A tryptophan projects from a helix of the target, a PE domain-containing protein from Mycobacterium, and side chains from both ends of a 63-residue minibinder gather around it.

Target sequence: MNTVTCNHLRVRYPLGAGAAAGGMLIAVMSQLVVAPTARADDPISELLNNVQLVTEIGNSYLNAAAMDFSSGYLIPGTSAGLIGLDNVLIAPEENVLLDTVDALTNTPVHAVIGFEPISGPTDWASALVQIQGFTDAANVDFTQAANFMTAGDFPAAELLDIEGFNALWVEAPNAAILGLVESSLGF

Starting binder: SKKLKGFVSRVRETVDALKKKAKGNPDKQDWVPIAEYLEDFLDFLDDIADFRDEFGLNFFEDL

In silico complex, binder last:
Amino acid sequence: MNTVTCNHLRVRYPLGAGAAAGGMLIAVMSQLVVAPTARADDPISELLNNVQLVTEIGNSYLNAAAMDFSSGYLIPGTSAGLIGLDNVLIAPEENVLLDTVDALTNTPVHAVIGFEPISGPTDWASALVQIQGFTDAANVDFTQAANFMTAGDFPAAELLDIEGFNALWVEAPNAAILGLVESSLGF
Amino acid sequence: SKKLKGFVSRVRETVDALKKKAKGNPDKQDWVPIAEYLEDFLDFLDDIADFRDEFGLNFFEDL
């Protein structure tokens, strides 16, 4: 006898296995960000290692998102999927830029740049507040980047350009997507 | 997209200056192809900015 009950829909669990796996990856990535980087004497090899690292972290988040979606965890799945894409598609180019700027200006290499889950919005109203905050932060960052460009401080300018880019074109859209998904689910 | 074009313009100025510095330094020639990769990525971002302007997709820039 075939059951027609749709019990796979919208079952809430405390935290999915994907969320737990994401937490471990954040801890590893935070350790890399906090530790001062003792770079090898081959900065191009270090650049390639950094690109590989953020790509691997991004792929792990994408795998966590697939697990969350298959378990019906739409909000954690969406969050992990966005962070996974950010680390695979955006973080590599940002690390290439910063490592290039640092190496060619003889500046100590910045810590590895990556994306991690933030305290996401819980509804559309909180998403709008976060979006405005990210937009305001990006405007400050771009203004400061322009000032550092005028001063000829390329490392400072491009770090601020990357921070503004991430606020305006990564974090703000991520908050909007999460807020829309939450709103469509009744939150 | 005015802000995205501004970002690309600043980064391109930096990359151009650094590519010229690398070309003038025999010990930094391996960085020239990496700077050229960054130039190609900036060209892609310019295309994204043009696409967003054509289709009115600049929602966050005016907030």

That tryptophan is the target's W169. The binder's first helix runs from there past target D161 and E158 toward L104, while its second helix lies along target I44, V96 and T100. Every structure here is computed, and each outcome reflects a prediction about the interface, with no affinity measured. Each mutant is compared with the reference, the best design up to that point.

## I34L

With I34L, in the second helix, the mutant is expected to be a much weaker binder. Isoleucine rests against target I44, whereas leucine only grazes I44, L47, V96 and T100. Binder D30 and Y37 gain contacts, but binder R10 loses its packing with target A145, M149 and D161. The isomers are equally hydrophobic, so shape probably matters here.

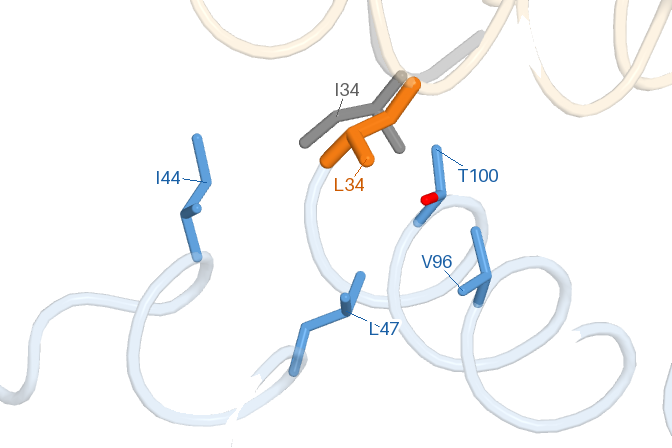
I34L beside target I44, L47, V96 and T100, with the old side chain in gray, the new one in orange and the target's residues in blue. Only one of the repeated predictions is pictured each time, with dashes for its possible hydrogen bonds; the text counts only contacts that most of the models share.

## K3R, K28Y, I34P and L38W

Together, K3R, K28Y, I34P and L38W are expected to give a far weaker binder. It cannot be placed reliably on the target. In the reference, K3 hydrogen-bonds to target N139, K28 touches L104, I34 meets I44, and L38 lies against V96, L97 and T100. Proline may distort the second helix and tryptophan may crowd it, but neither is tested alone.

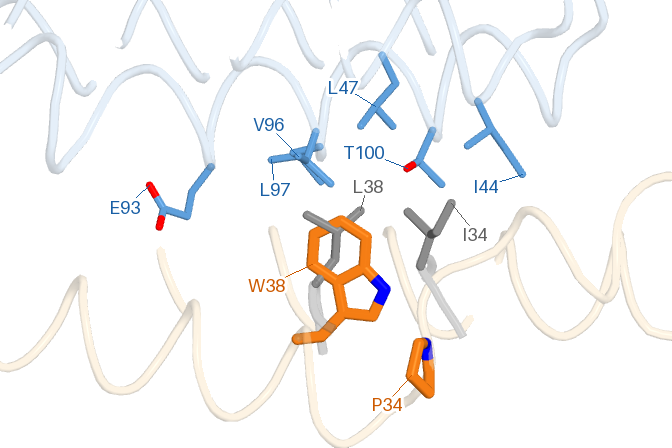
L38W and I34P with target I44, L47, E93, V96, L97 and T100.

## L4I

The L4I mutant is expected to bind much more weakly. Leucine, near the start of the first helix, leans on target W169, and with isoleucine no dependable binding arrangement emerges. Branching close to the backbone may suit the helix or the indole ring poorly.

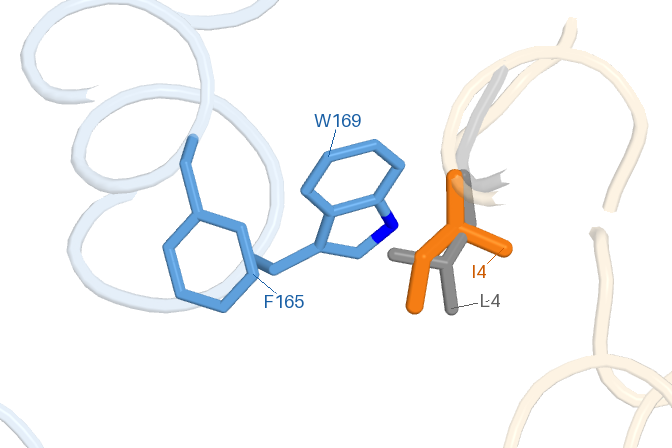
L4I laid onto the earlier design's pose, near target F165 and W169.

## A22L

A much weaker binder is also expected from A22L. Both residues touch target L104 from the end of the first helix, but with leucine, binder K21 loses its hydrogen bond to the L104 backbone and binder K28 loses contact with L104. Binder K3 also leaves target L168. The added bulk seems to displace useful neighbours.

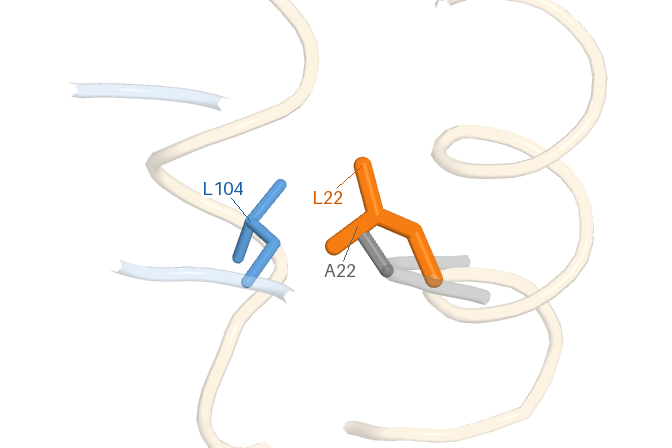
A22L next to target L104.

## L4E, T14V, L18F and R52Q

Combining L4E, T14V, L18F and R52Q yields what is expected to be a weaker binder. It sits differently on the target. Position 4 trades target W169 for L85, V88 and L89; position 14 trades F154 and E158 for L180; and position 18 trades V101 and L104 for W124, L180 and F187. Binder Q52 hydrogen-bonds to target E93 and the V88 backbone. These contacts belong to another arrangement and say little about each mutation at the original site.

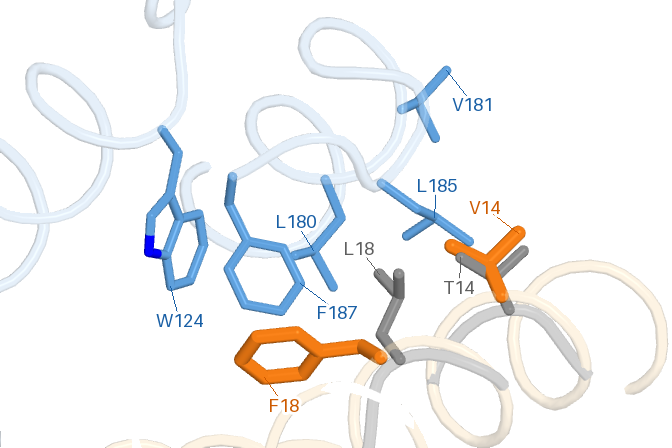
L18F and T14V near target W124, L180 and F187, with the old binder laid onto the new pose.

## F7L, T14V, A22L and F60V

The mutant carrying F7L, T14V, A22L and F60V is expected to be far weaker as a binder. Its position is left uncertain. The mutations remove aromatic rings that meet target F165 and W169 (binder F7) and I131, A172, P173 and A176 (binder F60), along with the hydroxyl of T14 that bonds to target E158. A22L is already unfavorable alone, so the others' share is unknown.

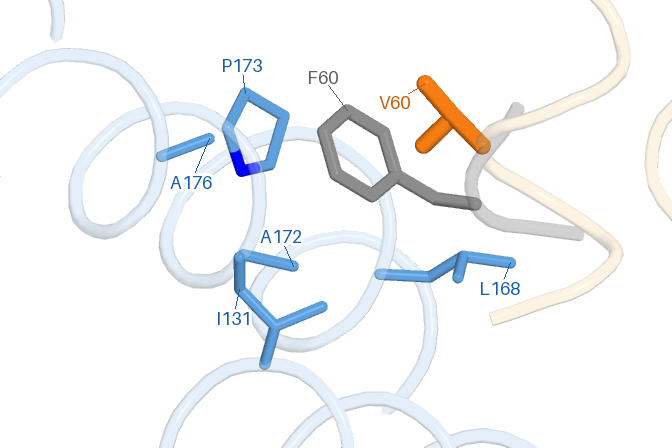
F60V laid onto the earlier design's pose, among target I131, L168, A172, P173 and A176.

## F7I

On its own, F7I is expected to make a much weaker binder. The phenylalanine spans target D161, F165 and W169, and the isoleucine mutant finds no convincing placement. A shorter aliphatic group probably cannot replace a broad ring among these aromatic neighbours.

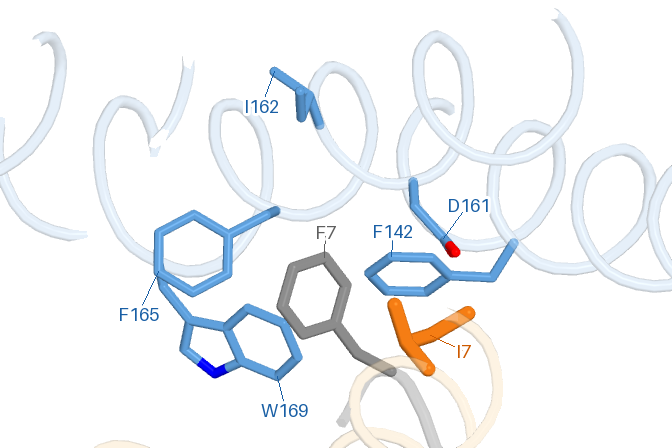
F7I laid onto the earlier design's pose, facing target F142, D161, I162, F165 and W169.

## L4V

For L4V, the expectation is again a much weaker binder. The leucine that reaches target W169 is gone, and the complex cannot be modelled with confidence. Valine shares isoleucine's early branch and is shorter still, which supports a preference for leucine's shape.

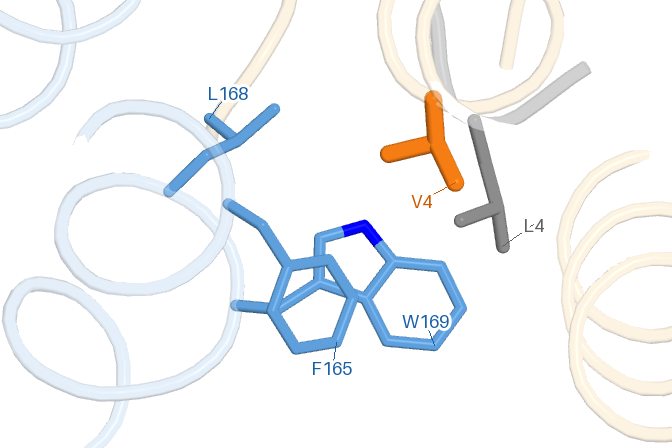
L4V beside target F165, L168 and W169.

## L4F, R10I, F41H and E61D

L4F, R10I, F41H and E61D produce a mutant expected to bind far more weakly. It adopts another orientation. Binder F4 moves from target W169 to L62, V88 and L89, and I10 touches F69 in place of arginine's salt bridge to D161. Binder H41 leaves target E93 for D86, W169 and P173, while D61 lacks the hydrogen bond that glutamate makes to W169. No single cause can be picked out.

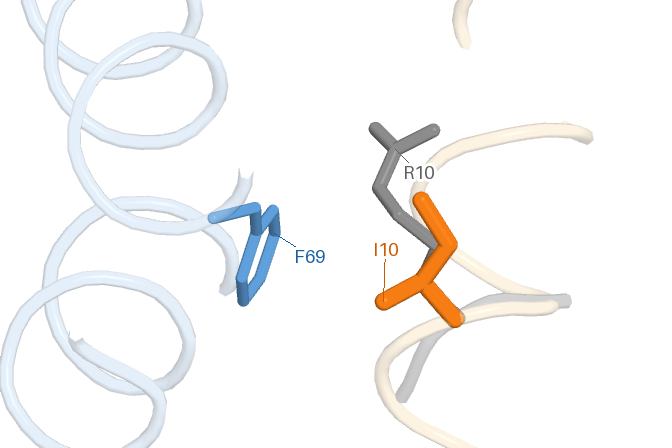
R10I near target F69, with the old binder laid onto the new pose.

## R10I

R10I alone is enough to give what is expected to be a much weaker binder. No reliable complex is predicted. Arginine does two jobs in the first helix: it lies along target A145, A146 and M149, and its charged tip pairs with D161. Isoleucine has neither the reach nor the charge, which likely explains the loss.

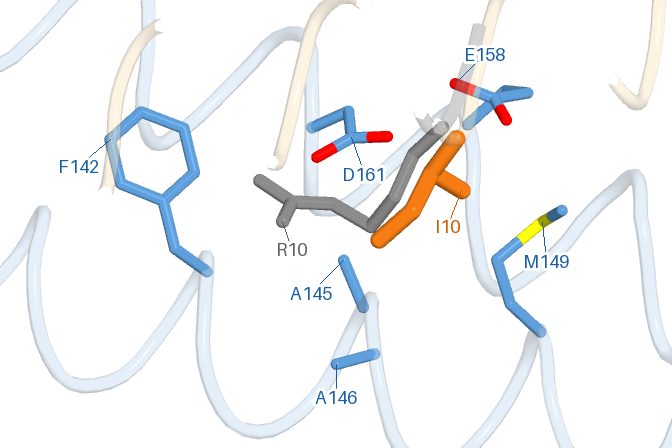
R10I laid onto the earlier design's pose, near target A145, A146, M149 and D161.

## K28L and F55N

With K28L and F55N, the design is expected to be a stronger binder, and it becomes the reference. Loop position 28 still touches target L104, now with a fully nonpolar side chain that plausibly suits it better. Position 55, in the second helix, has no persistent target contact before or after, and binder W31 loses contact with target D99. The contacts do not settle which mutation helps.

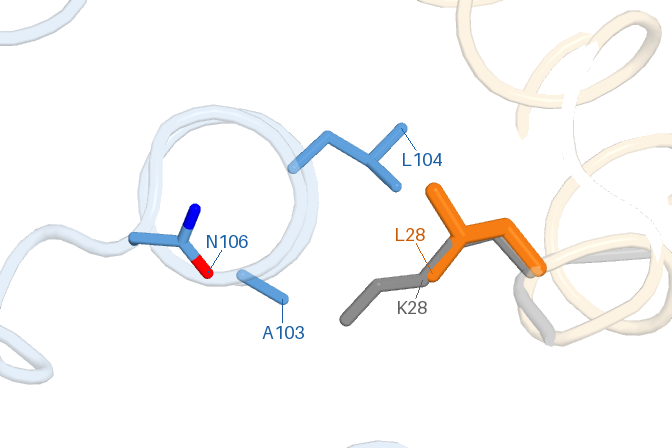
K28L beside target A103, L104 and N106.

## V11S

Against the new reference, V11S is expected to be a weaker binder. Valine, in the first helix, touches target L97 and E158. Serine gives up L97 and hydrogen-bonds to E158, while binder T14 loses its own bond to that glutamate and binder R10 loses packing with target A145 and D161. Binder K3, L4 and F7 gain contacts, but in this setting the exchange apparently does not pay.

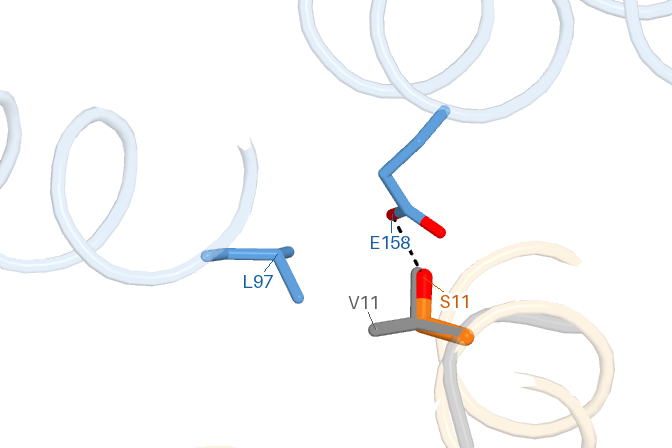
V11S near target L97 and E158, with the old binder laid onto the new pose.

## K21N and A22G

The pair K21N and A22G is expected to leave a far weaker binder. Its placement is unresolved. In the reference, K21 hydrogen-bonds to the backbone of target L104, and A22 brushes the same residue. Asparagine may be too short for that bond, and glycine may loosen the helix end.

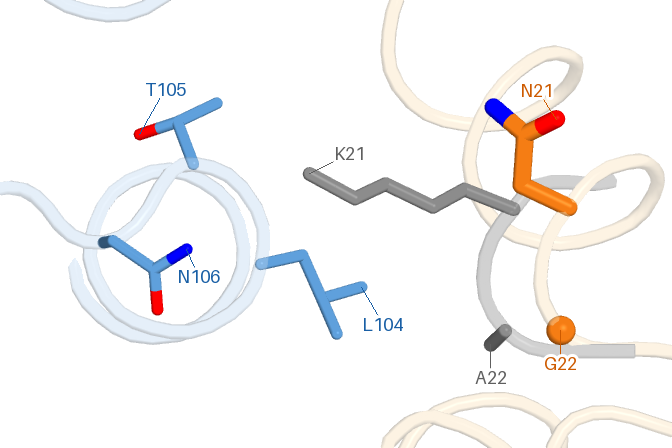
K21N and A22G laid onto the earlier design's pose, near target L104, T105 and N106.

## A35L

A35L is expected to give a stronger binder and is carried forward. Alanine in this part of the second helix makes no lasting target contact, whereas leucine reaches target T100 and L104. It appears to fill free space with nonpolar surface, without the lost contacts seen for the same substitution at binder position 22.

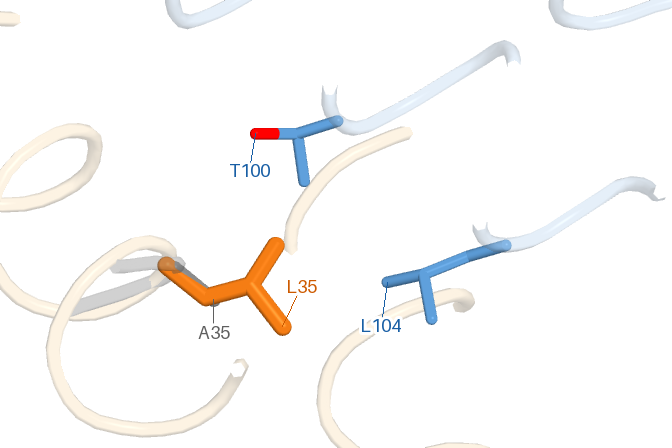
A35L facing target T100 and L104.

## V11R

The V11R mutant is expected to be a weaker binder than this updated reference. Arginine forms salt bridges with target E158 and D161 but abandons valine's contact with L97. Binder R10 loses target F142 and A145, and binder K3 loses L168, although L4 gains F165. A large cation beside R10 may disturb more than its charge pairing repays.

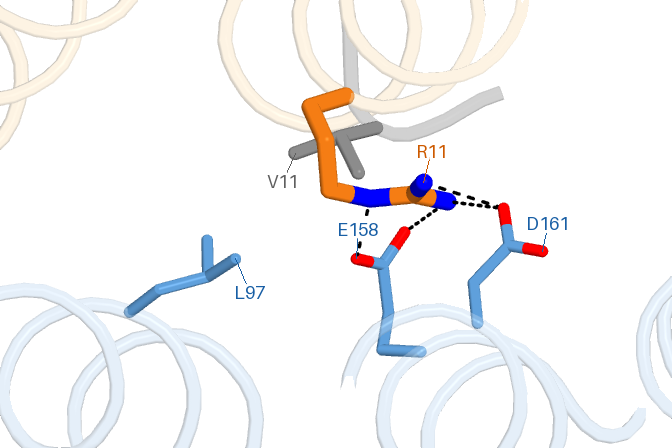
V11R with target L97, E158 and D161.

## V15A

Shortening a first-helix side chain with V15A is expected to weaken binding. Valine only skims target L97, alanine has no consistent contact, and binder V11 loses touch with target D161. Such small changes hardly explain the result, though valine may help support the binder's own core.

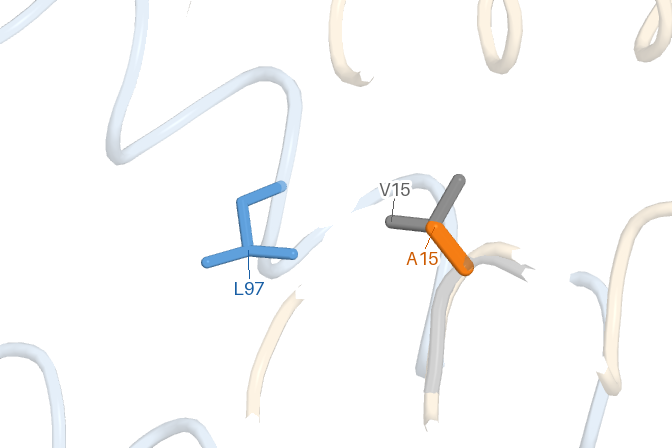
V15A near target L97.

## L4P

L4P, too, is expected to make a weaker binder. Proline loses the contact with target W169, and neighbouring binder K3 lets go of N139, L168 and W169, while binder F7 gains target F142. The drop is milder than for isoleucine or valine, perhaps because helix starts tolerate proline, though the reference has also changed since those mutants.

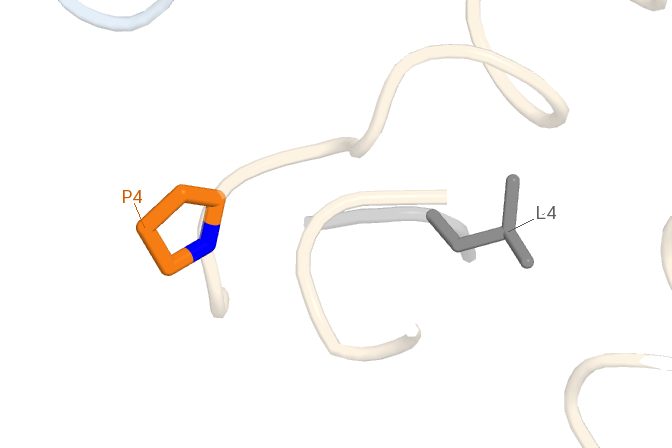
L4P with the old binder laid onto the new pose, and no target residue close enough to draw.

## V11S, T14I, Y37F and R52M

A stronger binder is expected from V11S, T14I, Y37F and R52M together, and the mutant becomes the reference. Binder I14 gives up threonine's hydrogen bond to target E158 but adds V101 and M149 to its contacts with F154 and E158. Binder S11 leaves target L97 and D161 and supplies a hydrogen bond to E158. In the second helix, F37 loses tyrosine's bond to target E93 yet stays against it and also meets M24, L25, V28 and V96. M52, like arginine before it, only grazes target W169.

Serine was unfavorable alone. It may fit here because it takes over the polar role and leaves position 14 to make hydrophobic contacts, but no mutant separates these effects.

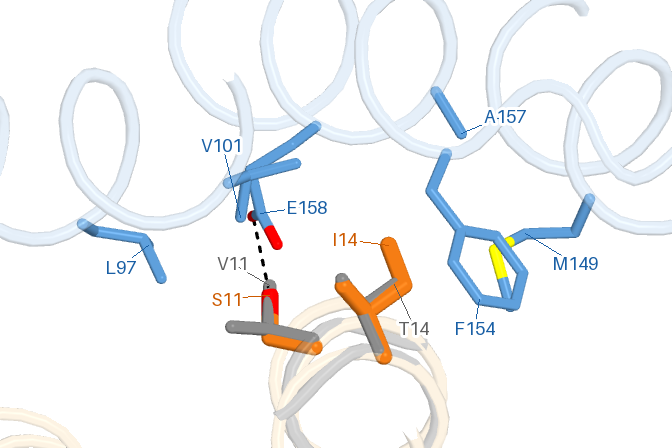
T14I and V11S near target L97, V101, M149, F154 and E158, with the old binder laid onto the new pose.

## What the target asks of a binder

This last reference is the best design overall. It carries V11S, T14I, K28L, A35L, Y37F, R52M and F55N, has a confidently modelled interface, and is expected to be a much stronger binder than the start.

Final binder: SKKLKGFVSRSREIVDALKKKAKGNPDLQDWVPILEFLEDFLDFLDDIADFMDENGLNFFEDL

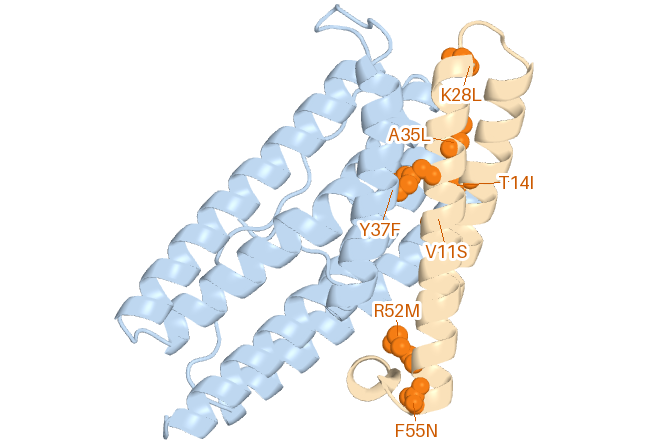
The whole final complex, with the target in pale blue, the binder in pale orange and the side chains that differ from the start as orange spheres.

Around target F165 and W169, the predictions favor leucine at binder position 4 and phenylalanine at 7. They favor arginine at 10 for target D161, and a hydroxyl for target E158, from either threonine at 14 or serine at 11 accompanied by isoleucine at 14.

Around target T100 and L104, they favor nonpolar side chains, most clearly leucine at binder position 35 and possibly at 28, with lysine at 21 and a small alanine at 22 retained. Binder V15 and I34 are preferred to the replacements tried. Binder W31, F37, L38 and F60 cover further hydrophobic surface, though their individual contributions are untested.

The predictions argue against early-branched residues or proline at binder position 4, removing the ring at 7 or the arginine at 10, placing arginine at 11, and adding bulk at 22. They favor extra hydrophobic surface where it reaches the target without displacing its neighbours.